Scientist: The target is an ISAzo13 family transposase from Cyanophyceae, possibly a single domain: MAKKVPIEVNADLKLLYRQTSEKLRGCDQRQFMAQLVQQWGRGGYTFAEKELGWNRRTIRKGMMGLTHGLSIADGF

The starting antibody Fv, with each chain numbered sequentially: VH: EVQLVESGGGLVQPGGSLRLSCATSGYTIGDFSSHWMRQAPGKGLEWVAGISEGGTSTSYADSVKGRFTISVDKSKNTLYLQMNSLRAEDTAVYYCARGPSYDSDDPDDDSMVWGQGTLVTVSS VL: DIQMTQSPSSLSASVGDRVTITCRASQDIQEFLNWYQQKPGKAPKLLIYYAEILESGVPSRFSGSGSGTDYTLTISSLQPEDFATYYCQQFWIVPFTFGAGTKVEIK

Predicted starting complex, target first:
Amino acid sequence: MAKKVPIEVNADLKLLYRQTSEKLRGCDQRQFMAQLVQQWGRGGYTFAEKELGWNRRTIRKGMMGLTHGLSIADGF
Amino acid sequence: EVQLVESGGGLVQPGGSLRLSCATSGYTIGDFSSHWMRQAPGKGLEWVAGISEGGTSTSYADSVKGRFTISVDKSKNTLYLQMNSLRAEDTAVYYCARGPSYDSDDPDDDSMVWGQGTLVTVSS
Amino acid sequence: DIQMTQSPSSLSASVGDRVTITCRASQDIQEFLNWYQQKPGKAPKLLIYYAEILESGVPSRFSGSGSGTDYTLTISSLQPEDFATYYCQQFWIVPFTFGAGTKVEIK
């Protein structure tokens, strides 16, 4: 059976991520949170909620801001 | 109370033009993304076009790109779909919808809200 | 474009049955998935958004789950009024594509 690959974030990185997010505001804060959760992939939302105390709704707002929900025409 | 009401559907010949309107109330239209969906008779749902929160970006399904234009008049709280070069396969019920806001703190702003639809028939 | 593969295309079930409908996305959609119910002659009704959040006024027998590419709508105890067609829609990347639908018939 394939072993689930856990998100590897040590205590120092957890503290850094929490402190960084607390110094950001508005869309910058939401995008920072969303970019990390997107990078972690499967289980990233749950990890962020349980280990970083982040709100799943806030992360989803950041995800929407990253993609705009509508524009892919640009690509880059 | 959020409400969306489509109008402007009807019978039109192939190659013709039609403008659909979506009158909105209970919210400020520029604070949300807005969308048009359609459903051909006996068929499934299709997303047709969208305009972003703030109106800065538009996107279209490949089947309508170059022929349809989505726009918003913020002063009238109204969404439009300009449909040009209409084809028989554009025959459908057209729905407008308010998408979720990515910048609101209100949980009621997280869901999509649909209108009741307007029928467009493209036939000779 | 993200393809949404919905299954089954139709099913028949008895009142009280547990019904499960699935959607598979051709790529990760980050839980940006809506479920709709549509009755004949009516506009689609949003049941669930963000894969798991129940829309206001929707009975608690409806639930959604999933992540990544695999998503599920469950009706825990089917009722006569649940006769309808159900659609998923990804709301991650334009075009915001729908599944082909699942027609639920009640015996």

Colleague: All structures and outcomes here are computed predictions, untested by experiment.

Scientist: The first candidate combines heavy p.Pro100Asp with light p.Gln30Tyr. The proline touches target Met64, and the glutamine makes a backbone hydrogen bond with target Tyr45. What happens?

Colleague: Predicted binding is stronger, so this becomes the parent sequence. Asp100 still touches Met64, while Tyr30 keeps the bond and adds target Gln38 and Met63. The pose shifts, bringing heavy Tyr102 against target Cys27, Arg30 and Leu70. The extra contact may help, but neither replacement can be credited alone.

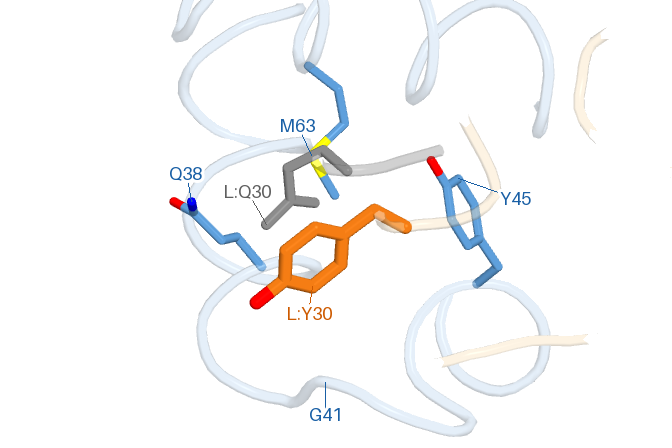
Light p.Gln30Tyr near target Gln38, Tyr45 and Met63, with the old side chain gray, the new orange and the target blue. Dashes in these pictures mark polar contacts in a single prediction; the text counts only contacts that most of the models share.

Scientist: Next is heavy p.Asp106Gly with light p.Phe32Trp. Asp106 has a backbone hydrogen bond with target Arg57, and Phe32 rests against target Met63, Met64 and His68.

Colleague: The pair is expected to hurt binding badly, leaving no reliable pose. Glycine may loosen the loop, or tryptophan may be too bulky.

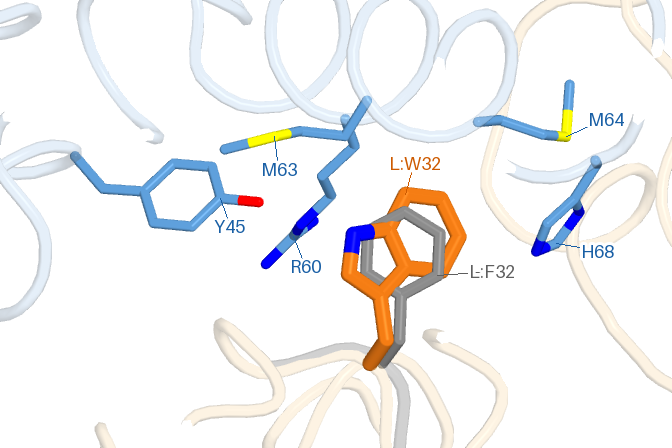
Light p.Phe32Trp overlaid on the parent pose, near target Met63, Met64 and His68.

Scientist: What about heavy p.Tyr102Thr with light p.Tyr30Gln? Tyr102 spans target Cys27, Arg30, Lys61, Met64, Gly65 and Leu70, hydrogen bonding to Arg30. Tyr30 meets target Gln38, Tyr45 and Met63.

Colleague: Predicted binding is weaker, and the placement becomes uncertain. Losing both rings probably removes useful contact surface.

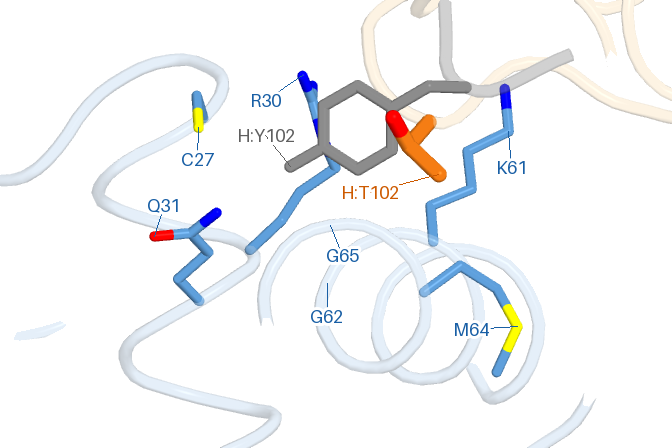
Heavy p.Tyr102Thr near target Cys27, Arg30 and Lys61.

Scientist: And heavy p.Tyr102Lys alone, replacing that same widely connected tyrosine?

Colleague: That is predicted to diminish binding sharply, with no dependable pose. A positive charge beside target Arg30 and Lys61 is probably repelled.

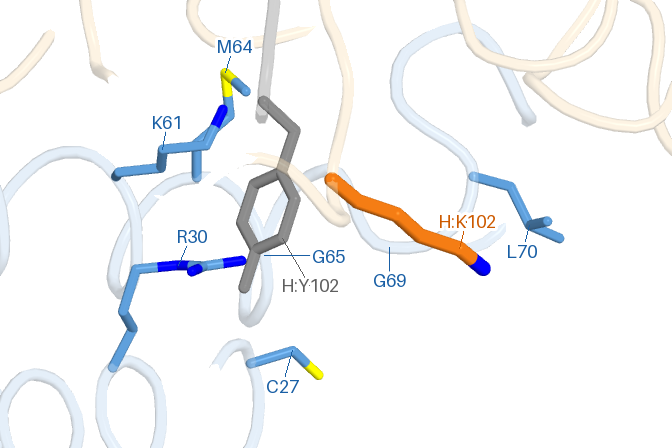
Heavy p.Tyr102Lys near target Arg30, Lys61 and Met64.

Scientist: Heavy Asp110 forms salt bridges with target Arg57 and Lys61. How does p.Asp110Thr fare?

Colleague: It is expected to reduce affinity. Threonine makes no lasting contact, and the pose moves. Heavy Asp108 and Asp109 pair with target Arg57 and Arg60, but heavy Tyr102 loses several contacts. The new bridges apparently cannot compensate.

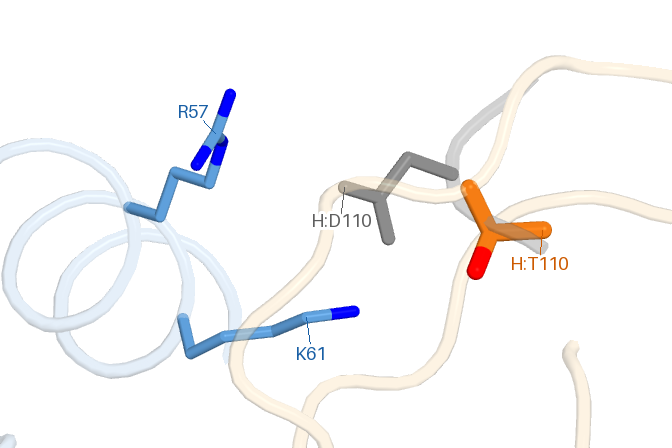
Heavy p.Asp110Thr near target Arg57 and Lys61.

Scientist: Heavy Ser57 only grazes target Gly69. What does p.Ser57Asn do?

Colleague: Predicted binding is essentially unchanged, so the parent sequence stays. Asparagine hydrogen bonds to the Gly69 backbone and touches target Ile72, but these peripheral contacts seem to add little.

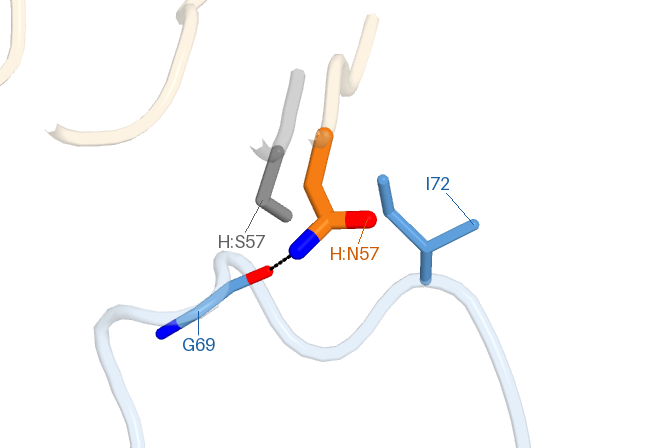
Heavy p.Ser57Asn near target Gly69 and Ile72.

Scientist: Consider heavy p.Asp105Glu/p.Asp110Tyr. Asp105 brushes target Arg57, while Asp110 bridges to target Arg57 and Lys61.

Colleague: Predicted binding is much weaker, and no clear pose emerges. Losing the charge at 110 fits the threonine result, though the glutamate could contribute too.

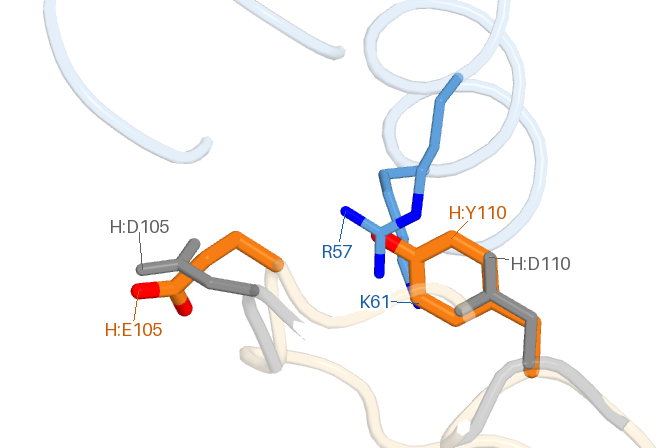
Heavy p.Asp105Glu/p.Asp110Tyr overlaid on the parent pose, near target Arg57 and Lys61.

Scientist: What about light p.Phe32Leu, where the ring lies against target Met63, Met64 and His68?

Colleague: This is predicted to boost binding, and it joins the parent sequence. Leucine keeps both methionines and meets target Arg60 instead of His68. The pose adjusts, and heavy Asp105 takes over from heavy Asp103 in bridging to target Arg30. A smaller hydrophobic side chain may fit this helix better.

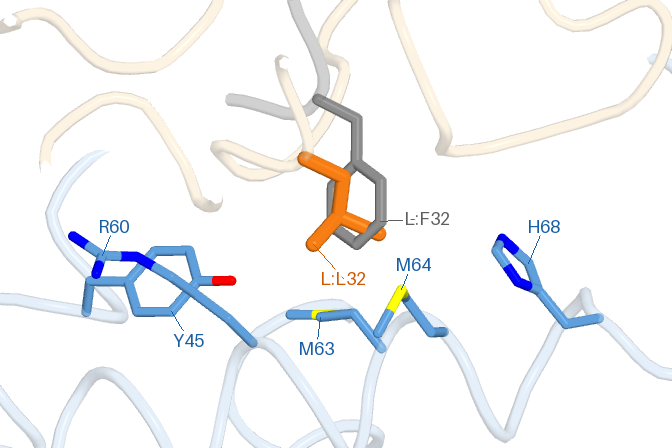
Light p.Phe32Leu near target Arg60, Met63, Met64 and His68.

Scientist: Heavy Ser52 sits against target Gly69 and Leu70. Does p.Ser52Thr matter?

Colleague: It is expected to leave affinity about level and is not kept. Threonine just skims target His68, and light Phe91 loses its contacts with that histidine. The contacts don't explain why this costs so little.

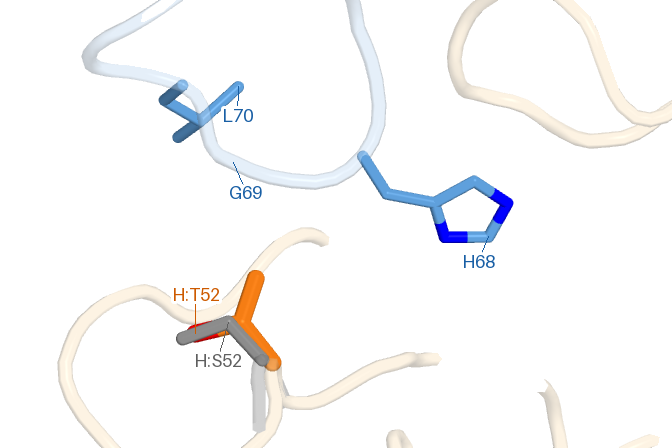
Heavy p.Ser52Thr near target His68, Gly69 and Leu70.

Scientist: Light Phe96 touches target His68 and Leu70. What comes of p.Phe96Arg?

Colleague: Predicted binding hardly moves, so phenylalanine stays. Arginine hydrogen bonds to the backbone of target Gly69, while heavy Asp100 and light Phe91 lose their bonds to His68. Gains and losses may cancel.

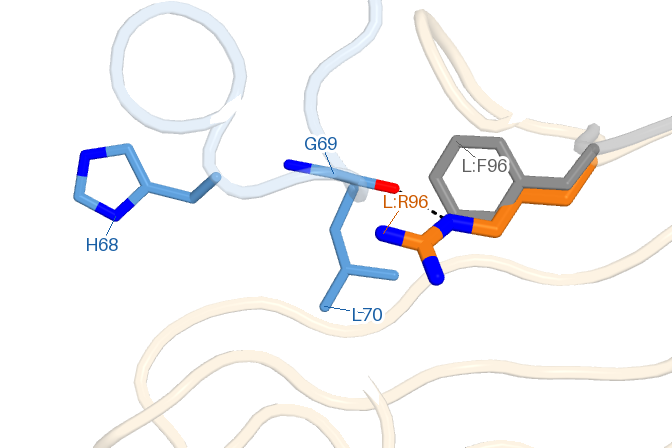
Light p.Phe96Arg near target His68, Gly69 and Leu70.

Scientist: Now light p.Phe91Met. The phenylalanine leans on target His68 and shares a backbone hydrogen bond with it.

Colleague: The replacement is expected to enhance affinity, giving a new parent sequence. Methionine keeps both interactions, while heavy Pro107 loses a contact with target Arg57. That doesn't explain the gain, although a flexible side chain might settle more easily against the histidine.

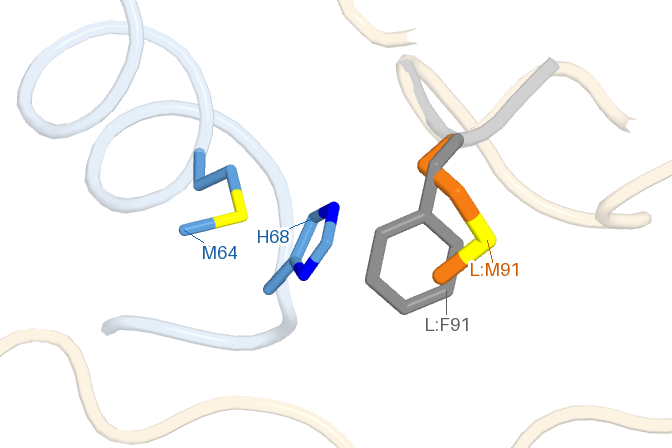
Light p.Phe91Met near target Met64 and His68.

Scientist: Heavy Ser104 has a backbone hydrogen bond with target Lys61. What happens with p.Ser104Tyr?

Colleague: Binding is predicted to diminish greatly, with no trustworthy pose. The large ring may crowd the target or distort the heavy CDR3 loop.

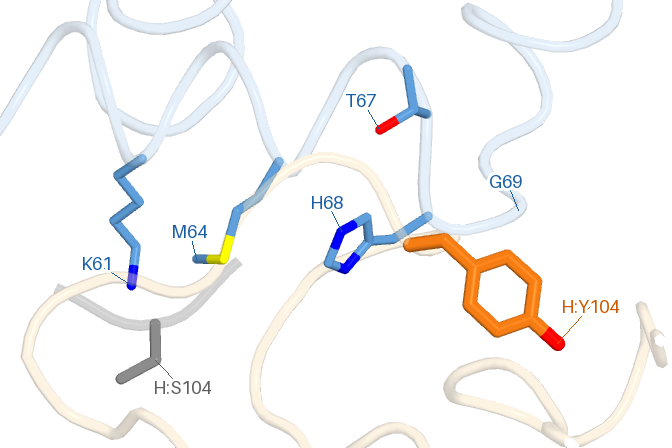
Heavy p.Ser104Tyr overlaid on the parent pose, near target Lys61, Met64 and His68.

Scientist: Heavy Ser101 also has a backbone bond with target Lys61. And p.Ser101Glu?

Colleague: It is expected to hurt binding. The bond survives, but target Arg57 trades heavy Pro107, heavy Asp110 and light Tyr49 for light Glu52 and Ile53. The glutamate side chain reaches no target residue, so the effect is probably indirect, through loop shape.

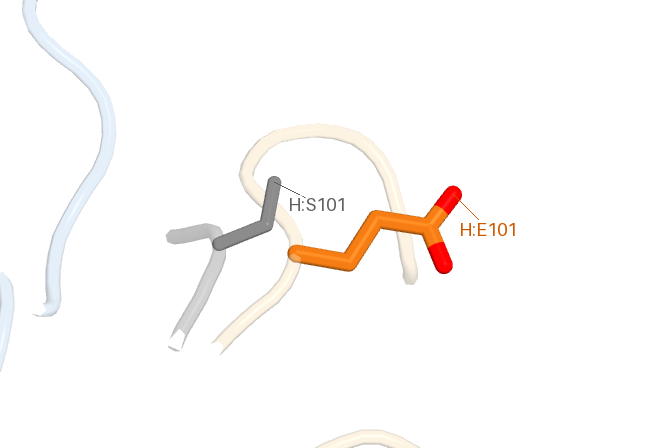
Heavy p.Ser101Glu, with no target residue close enough to draw.

Scientist: Heavy Asp100 touches target Met64 and His68, hydrogen bonding to the latter. How about p.Asp100Glu?

Colleague: Predicted binding is weaker. Glutamate makes the same contacts, so they offer no explanation. Its extra length may strain the fit.

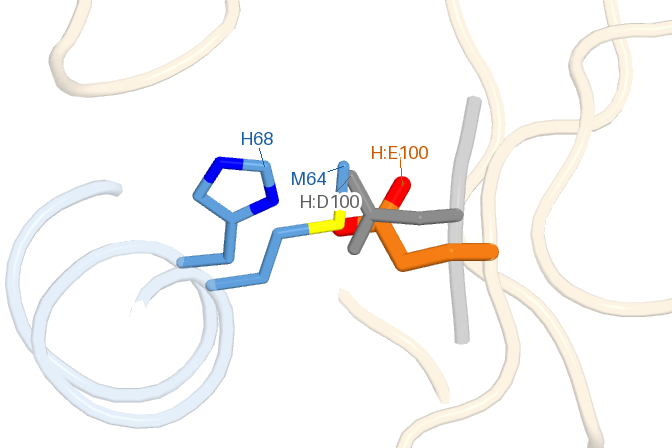
Heavy p.Asp100Glu near target Met64 and His68.

Scientist: Take heavy p.Tyr102Asp with light p.Glu52Asp. Tyr102 now touches target Cys27 and Gly65 and has a backbone bond with target Arg30. Glu52 forms a salt bridge with target Arg60.

Colleague: Together they are expected to help binding, and both enter the parent sequence. Asp102 keeps the backbone bond and adds a hydrogen bond to target Gln31. Asp52 retains its bridge, and light Tyr50 gains a backbone bond with Arg60. An acid at 102 plausibly suits the positive surroundings where lysine fares poorly, but neither replacement is isolated.

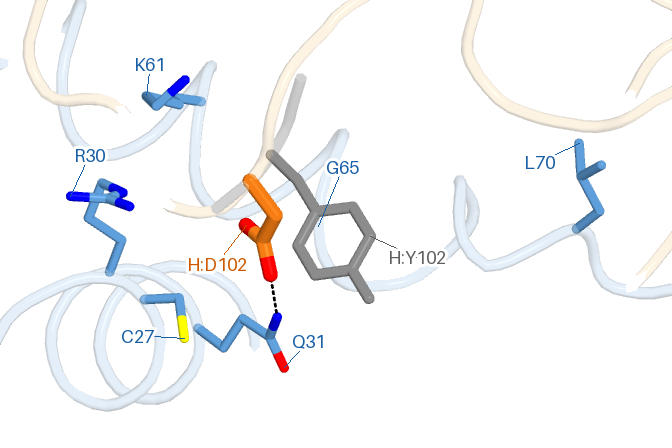
Heavy p.Tyr102Asp near target Arg30, Gln31 and Lys61.

Scientist: Next, heavy p.Ser52Trp with light p.Asp52Gln. The serine adjoins target Gly69 and Leu70, and the aspartate pairs with target Arg60.

Colleague: Expected affinity falls steeply, and the pose is unresolved. Tryptophan may overfill a site that tolerates threonine, and glutamine cannot form the salt bridge. Either could be responsible.

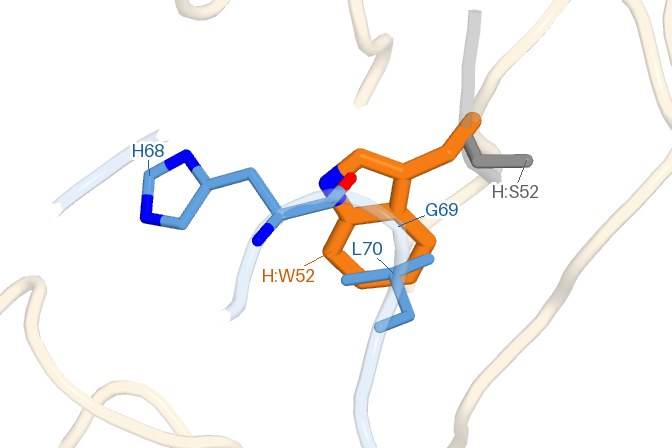
Heavy p.Ser52Trp overlaid on the parent pose, near target His68, Gly69 and Leu70.

Scientist: What about heavy p.Ser59Arg with light p.Tyr50Lys? Ser59 lightly touches target Leu70. Tyr50 lies along target Arg57, Arg60, Lys61 and Met64, with a backbone bond to Arg60.

Colleague: Predicted binding is far weaker, with no convincing placement. Lysine replaces a broad ring with a positive charge among basic residues, a likely penalty, though the arginine may share the blame.

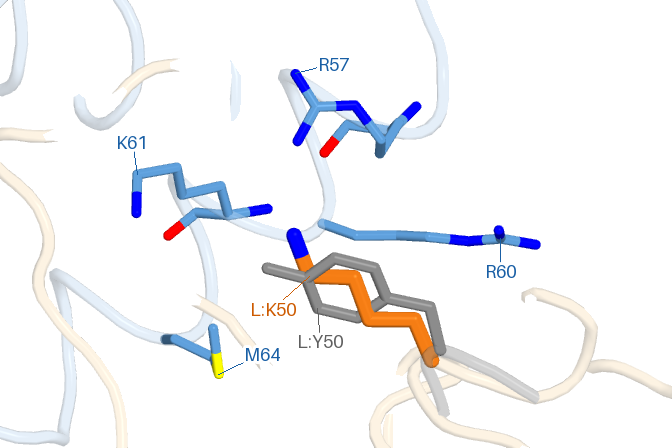
Light p.Tyr50Lys overlaid on the parent pose, near target Arg57, Arg60, Lys61 and Met64.

Scientist: And light p.Tyr30Lys/p.Leu32Phe? Tyr30 meets target Gln38, Tyr45 and Met63, while Leu32 contacts target Arg60, Met63 and Met64.

Colleague: These are predicted to diminish binding severely, and no pose is credible. Phenylalanine undoes an earlier gain, yet earlier parents tolerate it, so losing the tyrosine for a positive charge probably adds to the damage.

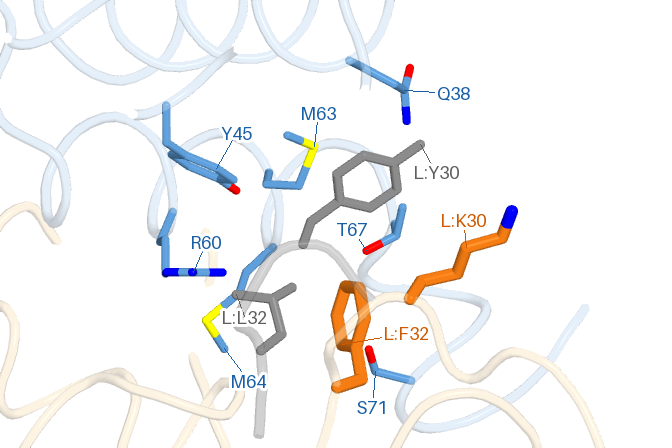
Light p.Tyr30Lys/p.Leu32Phe near target Tyr45, Arg60, Met63 and Met64.

Scientist: Which candidate is best overall?

Colleague: The one carrying heavy p.Pro100Asp/p.Tyr102Asp and light p.Gln30Tyr/p.Phe32Leu/p.Glu52Asp/p.Phe91Met. Its predicted binding is far stronger than the starting design's, with a confidently modelled interface.

Its sequence is: VH: EVQLVESGGGLVQPGGSLRLSCATSGYTIGDFSSHWMRQAPGKGLEWVAGISEGGTSTSYADSVKGRFTISVDKSKNTLYLQMNSLRAEDTAVYYCARGDSDDSDDPDDDSMVWGQGTLVTVSS VL: DIQMTQSPSSLSASVGDRVTITCRASQDIYELLNWYQQKPGKAPKLLIYYADILESGVPSRFSGSGSGTDYTLTISSLQPEDFATYYCQQMWIVPFTFGAGTKVEIK

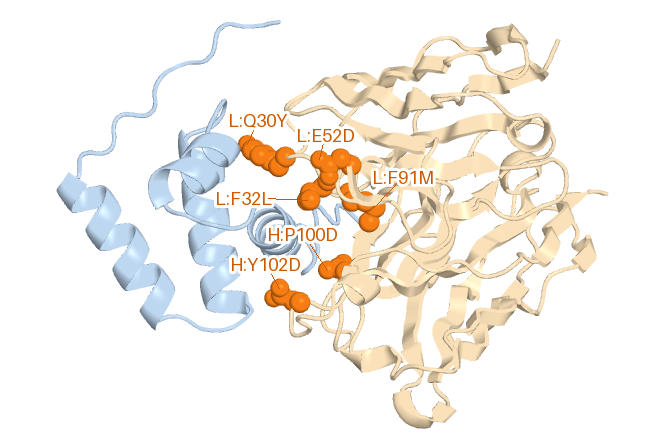
The final complex, with the target pale blue, the binder pale orange and changed side chains as orange spheres.

Scientist: So what does this target want from a binder?

Colleague: The predictions favor acids facing its basic residues: heavy Asp102 and Asp105 at target Arg30, heavy Asp110 at target Lys61, and light Glu31 and Asp52 at target Arg60. Around target Met63 and Met64, they favor hydrophobic contact from light Tyr30, Leu32 and Tyr50, alongside the unvaried light Trp92. Target His68 suits light Met91 and the short heavy Asp100.

They also favor keeping serine at heavy 101 and 104, and they disfavor lysine at heavy 102 and removing the charge at heavy 110. With less certainty, since these replacements come in pairs, they argue against lysine at light 30 or 50, tryptophan at light 32 or heavy 52, and losing the acid at light 52.